Designing a minibinder against a mycobacterial DoxX family protein

The target was a DoxX family protein from Mycobacteriaceae, or possibly one domain of it.

Target sequence: MPKQNSRAATIAGLALAGAGLAHFAVPQLFEGVTKQAFPDNTRQHVYIDGGIETAVGLGLAAQQTRKLAFIGLIGYLLYLTGNAVRNR

Starting binder: SASLEAFSLKFDFVAAALVAASGGGDSDEDLIASASNLASRFQSLKERIESGDVDDDDDEKENAKTLADVFLRLLESFISSLRS

Here is the predicted structure of the unmutated complex.
Amino acid sequence: MPKQNSRAATIAGLALAGAGLAHFAVPQLFEGVTKQAFPDNTRQHVYIDGGIETAVGLGLAAQQTRKLAFIGLIGYLLYLTGNAVRNR
Amino acid sequence: SASLEAFSLKFDFVAAALVAASGGGDSDEDLIASASNLASRFQSLKERIESGDVDDDDDEKENAKTLADVFLRLLESFISSLRS
């Protein structure tokens, strides 16, 4: 039971980190979606979002940082929501 | 717009990762079902873009389609890894 929950968190973390790294590899793909929350300095926010997703994703993948990364992910979703609402 | 839909789906992807990492009692089968549902939503967006059912310019449509492909591949990898 705990081992399967840890594995799901690890795999989810790696998937999220992959999404984060894609922001740096092909940032132009993310400009349209990123401008929905960040219409000013959109490219910089592509990189910021990518950095956050990569760091949190890797944090979820490691047992010792998972709790901190979980809190960070909640913060990231609130950050996205707040900016999307404010900039609509 | 395709970009707004893609933003919503990216948000849901991140939220799904939160749920998967939560340890909240979800079985692997429940997580796979949720990931499969999200993959279907990305696929549906791609199909609507390809059929012209979205009202965006060509560059935005192509970027949203390619972005959906990126997320589809990540979701498929998640499902495959969890099953193995």
């Amino acid at each position: 039971m705990p081992k399967q929950n840890s594995r799901a968190a690890t795999i989810a973390g790696l998937a999220l980190a992959g999404a984060g790294l894609a922001h740096f590899a092909v940032p132009q793909l993310f400009e349209g979606v990123t401008k929905q929350a960040f219409p000013d300095n959109t490219r910089q926010h592509v990189y910021i979002d990518g950095g956050i997703e990569t760091a949190v994703g890797l944090g979820l993948a490691a047992q010792q940082t998972r709790k901190l990364a979980f809190i960070g992910l909640i913060g990231y979703l609130l950050y996205l929501t707040g900016n999307a609402v404010r900039n609509r | 717009s395709a970009s707004l839909e893609a933003f919503s789906l990216k948000f849901d992807f991140v939220a799904a990762a939160l749920v998967a990492a939560s340890g909240g009692g979800d079985s692997d089968e429940d997580l796979i079902a949720s990931a499969s549902n999200l993959a279907s939503r990305f696929q549906s967006l791609k199909e609507r873009i390809e059929s012209g059912d979205v009202d965006d310019d060509d560059d935005e449509k192509e970027n949203a389609k390619t972005l959906a492909d990126v997320f589809l591949r990540l979701l498929e990898s998640f499902i495959s890894s969890l099953r193995s």

All structures and outcomes here are computed predictions, and none was tested experimentally.

Round 1. When the binder underwent D26E/E60L/L82F, its complex with the target was predicted to form far less readily than that of the baseline, the best design so far. Binder E60 had formed a salt bridge with target K35, which leucine cannot make, and L82 had rested against target A8. The variant could not be placed reliably, so the cause remained uncertain.

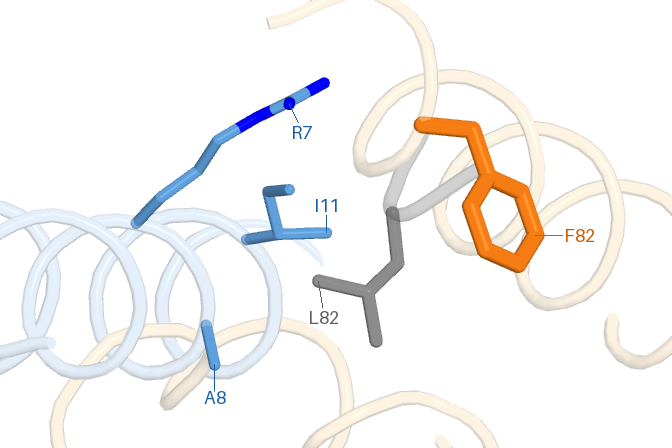
L82F near target R7, A8 and I11, overlaid on the earlier pose, with old side chains gray, new ones orange and target residues blue. In every panel, a dashed line is a polar contact in that particular model; the description keeps to bonds found in a majority of the models.

Round 2. E60G/N63D/L67S sent predicted binding far below the baseline. Glycine lost the salt bridge to target K35, and the small, polar serine only grazed target F30 and V33, which leucine had covered. Binder D63 gained a hydrogen bond to the backbone of target G32, apparently too little compensation.

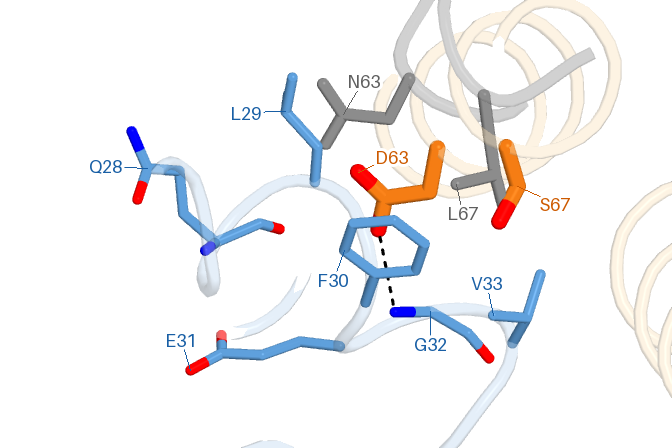
N63D and L67S beside target L29, F30, G32 and V33.

Round 3. A6S/K10A/L67Y was a large predicted regression, with no dependable pose. Binder K10 had hydrogen-bonded to target H23 and paired with E53, and alanine can do neither. Tyrosine may also have been too bulky or polar for target F30 and V33.

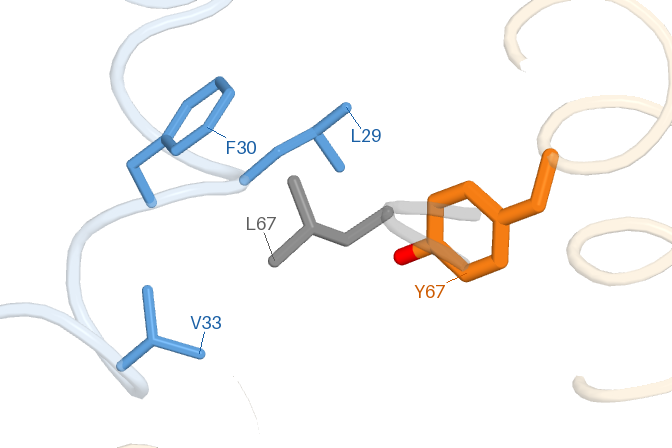
L67Y near target L29, F30 and V33, overlaid on the earlier pose.

Round 4. With L4R/F7I/K10Y, the complex was expected to form far less readily. In helix 1, binder F7 had spanned target V33, Q36, A37 and A84, whereas isoleucine met F30 in a shifted pose. Binder Y10 traded target H23 and E53 for A15 and A19, and R4 left target Q36. The helix had probably lost the anchors that positioned it.

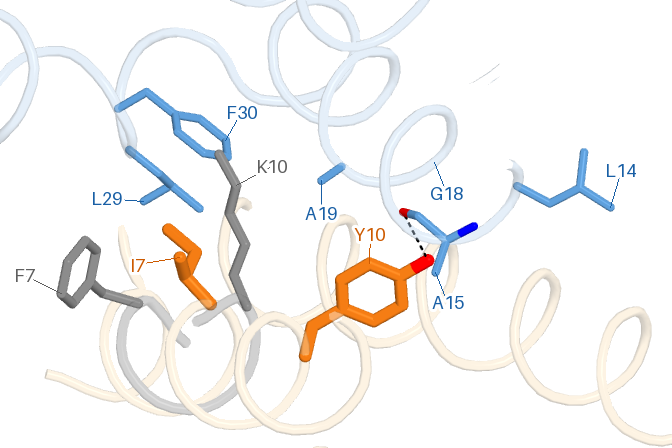
K10Y and F7I near target A15, A19 and F30, with the old binder overlaid on the new pose.

Round 5. A20V/L31W/F78K took predicted binding far down and left the pose unresolved. Binder F78 in helix 3 had lain on target I11 and A12, a nonpolar patch poorly suited to lysine. The other mutations enlarged residues close to target A8, so crowding was also possible.

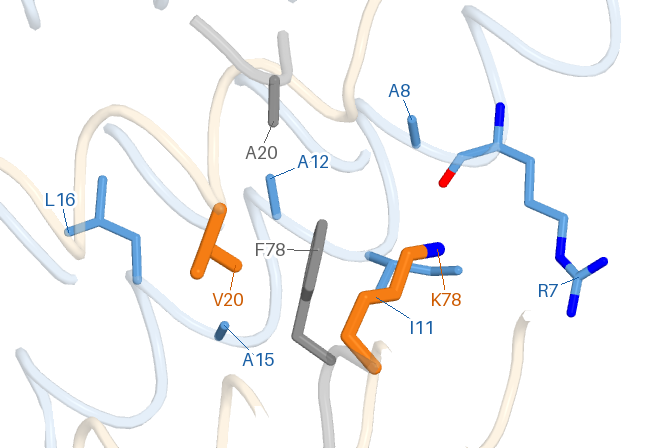
F78K and A20V near target A8, I11 and A12, overlaid on the earlier pose.

Round 6. F11L/V14L/A17I was a predicted improvement and became the baseline. Binder I17 packed against target A12, L16 and L73, where alanine had made only glancing contact. Binder L14 retained target L73, Y76 and L77, while L11 kept target L80 but released L77. A better fit along this hydrophobic face may have helped, though no mutation was tried alone.

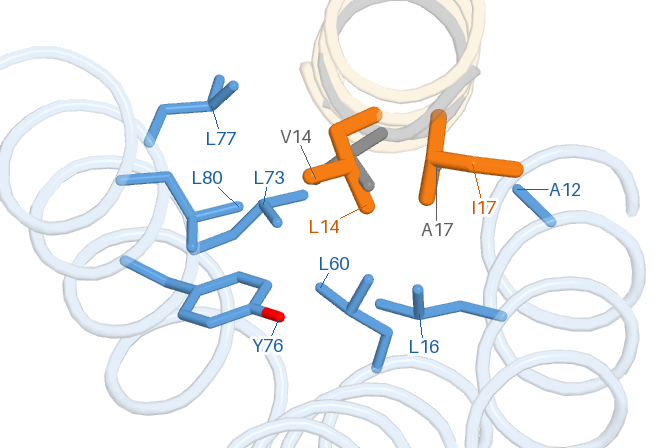
V14L and A17I among target A12, L16, L73, Y76 and L77.

Round 7. When the binder took on N63K/T66K/L72I, the complex was predicted to form more readily, and all three were carried forward. Both lysines lay against target L29, and K63 also reached target Q28. Lysine's long carbon chain can cover a nonpolar edge while its charge stays in solvent, which may explain the gain. Binder position 72 stayed off the interface, and L4 picked up target R88.

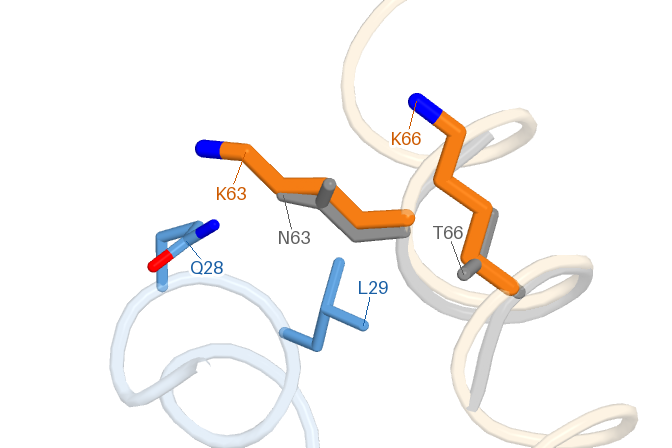
N63K and T66K beside target Q28 and L29.

Round 8. I17A/A64V/S81E left predicted binding about level, so the baseline stayed. Alanine surrendered most of the packing at binder position 17, cautioning against crediting isoleucine alone for round 6. Binder V64 had no lasting target contact. Binder E81 kept both the packing on target I11 and a backbone hydrogen bond to R7.

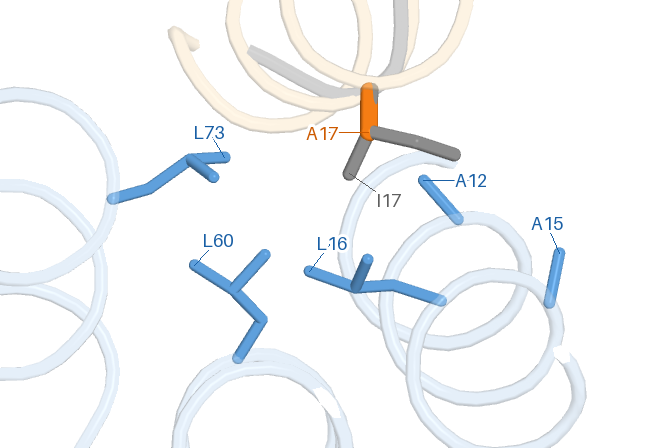
I17A near target A12, L16 and L73.

Round 9. L4A/A15K/V70I brought essentially no predicted change and was not kept. Binder A4 lost target R88 and only brushed Q36, while K15 gained packing on target L77 and I70 remained peripheral. Either these contacts mattered little, or the gain and loss cancelled.

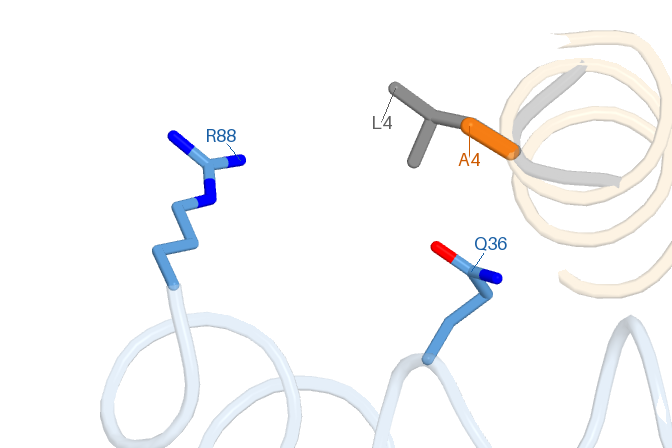
L4A beside target Q36 and R88.

Round 10. With A20E/A21L/L82A, the complex was expected to form far less readily. Binder A82 kept its backbone hydrogen bond to target R7 but no longer covered A8 and I11, and E20 lost alanine's light contacts. Binder L21 added target F70 to A9 and L60. Lost packing at position 82 or the new charge at 20 may have outweighed that addition.

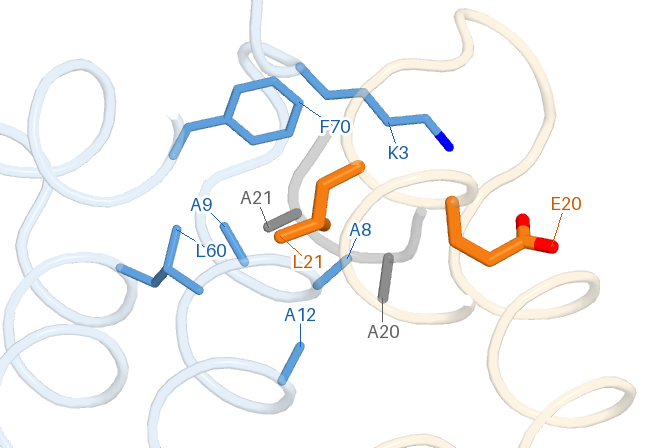
A21L and A20E near target A8, A9, L60 and F70.

Round 11. L14V/L18I/S81K left predicted binding flat and was set aside. Binder V14 still met target L73, Y76 and L77, and I18 added target L77 to F70, L73 and I74. This surface seemed to accept similar aliphatic side chains interchangeably. Binder K81 kept the same contacts as serine and glutamate, suggesting that charge mattered little there.

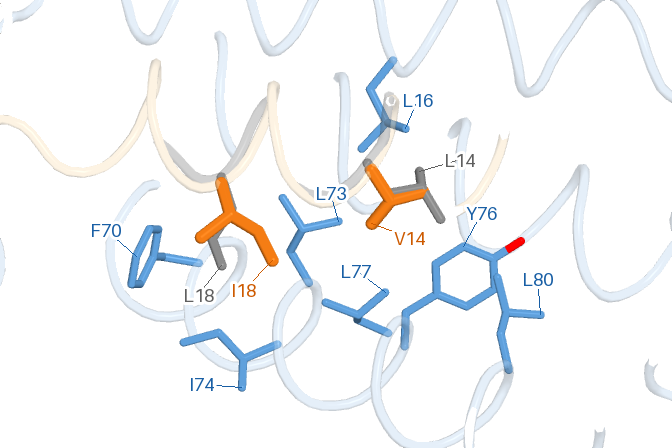
L18I and L14V against target F70, L73, I74, Y76 and L77.

Round 12. K63Q/L67W/L74F was a large predicted regression. All three positions kept their partners, including target L29, F30 and V33 for W67, and target G18 and A19 for F74, although binder L4 lost target Q36 and R88. The contacts did not readily explain so large a drop. The bigger rings may have fitted poorly where leucines had sat.

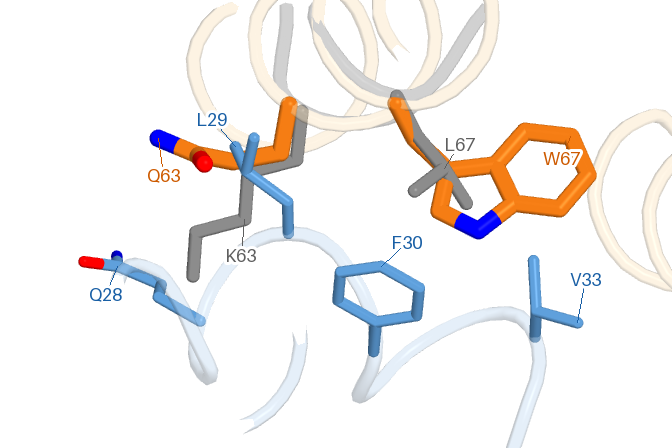
L67W and K63Q beside target Q28, L29, F30 and V33.

Round 13. When the binder underwent L4Y/K10R/V70F, the complex was predicted to form less readily. Binder R10 kept target H23 and E53 and added a hydrogen bond to Y76 and a salt bridge to D49. Binder Y4 swapped its packing for a hydrogen bond to target R88. Binder F70 settled against target A19, A22, L29 and F30, while F13 lost target A19 and both K63 and K66 lost target L29. The new ring may have displaced useful packing.

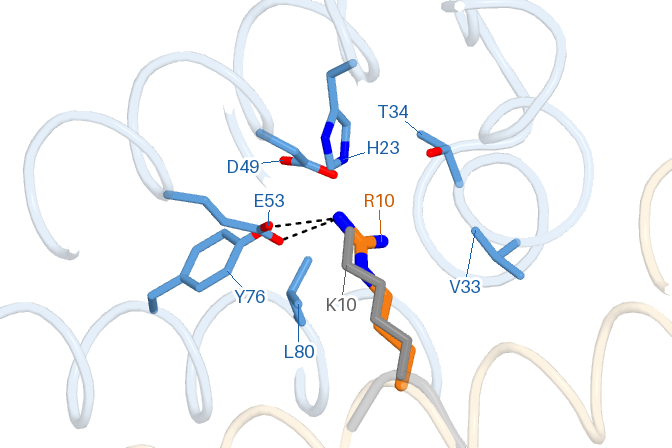
K10R among target H23, D49, E53 and Y76.

Round 14. F7V/F13H/D28N put predicted binding far below the baseline, without a reliable pose. Valine probably could not span the target surface from V33 to A84 as binder F7 had. Histidine brought polarity where binder F13 had covered target L16 and A19, while D28 had only skimmed target R7.

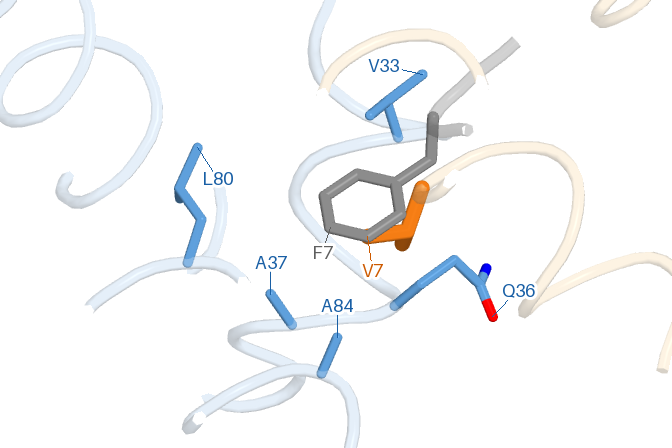
F7V near target V33, Q36, A37 and A84.

Round 15. F7W/F13L/L74K was a large predicted regression, again with no trustworthy pose. Lysine would put a charge where binder L74 had lain on target G18 and A19. Binder position 7 had now fared badly with both smaller and larger residues, hinting at a close fit for phenylalanine, though other mutations always came along.

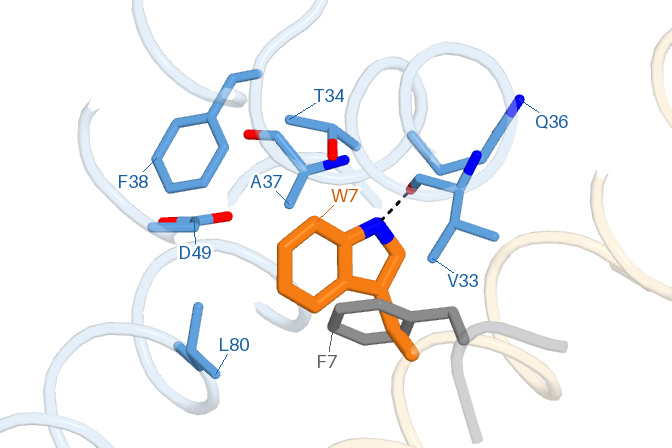
F7W near target V33, Q36 and A37.

Round 16. With F13L/K66Y/L82K, the complex was expected to form far less readily. Binder L13 lost hold of target L16 and A19, and K82 gave up target R7 and I11, barely reaching A8. Binder Y66 kept target L29, but K10 lost its hydrogen bond to target H23. Weaker packing on both helices was a plausible cause.

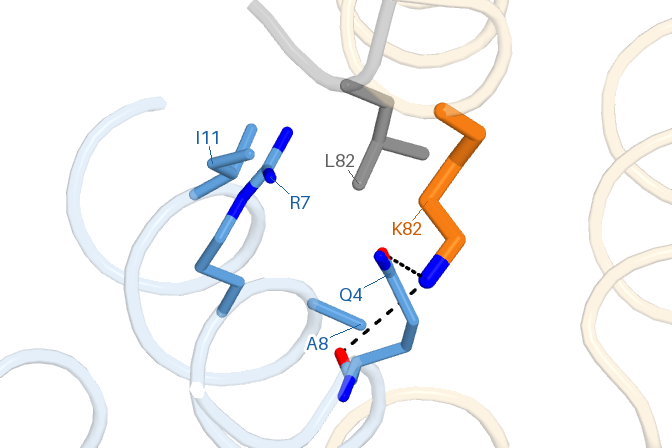
L82K beside target R7, A8 and I11.

The best design overall came from round 7. It carried F11L/V14L/A17I/N63K/T66K/L72I and was predicted to bind better than the starting binder, with a confidently modelled interface.

Final binder: SASLEAFSLKLDFLAAILVAASGGGDSDEDLIASASNLASRFQSLKERIESGDVDDDDDEKEKAKKLADVFIRLLESFISSLRS

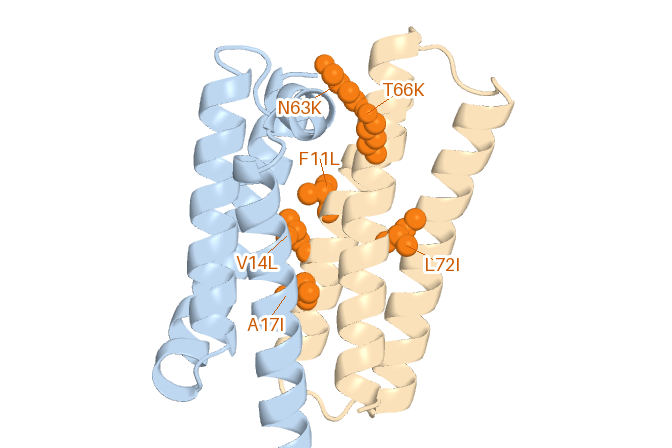
The final complex, with the target pale blue, the binder pale orange and side chains changed from the start as orange spheres.

The predictions favored a mostly hydrophobic interface carried by binder helices 1 and 3, although grouped mutations left each position's role an inference. On helix 1, they favored phenylalanine at 7 against target V33, Q36, A37 and A84, and at 13 against target L16 and A19. Aliphatic residues at binder 11, 14, 17 and 18 suited the target face around L73, L77 and L80, with some freedom in shape. Binder K10 supplied a positive charge for target E53 and a hydrogen bond to H23.

On helix 3, the predictions favored leucines at 67, 74 and 82, facing target F30/V33, G18/A19 and A8/I11 respectively, with F78 over target I11 and A12. They also favored keeping binder E60 opposite target K35, and lysines at 63 and 66 along target L29. Binder position 81 tolerated either charge. The changes to avoid were removing the salt bridges, putting polar or charged residues on the nonpolar patches, replacing binder F7 or F13, and swapping the helix 3 leucines for aromatic rings.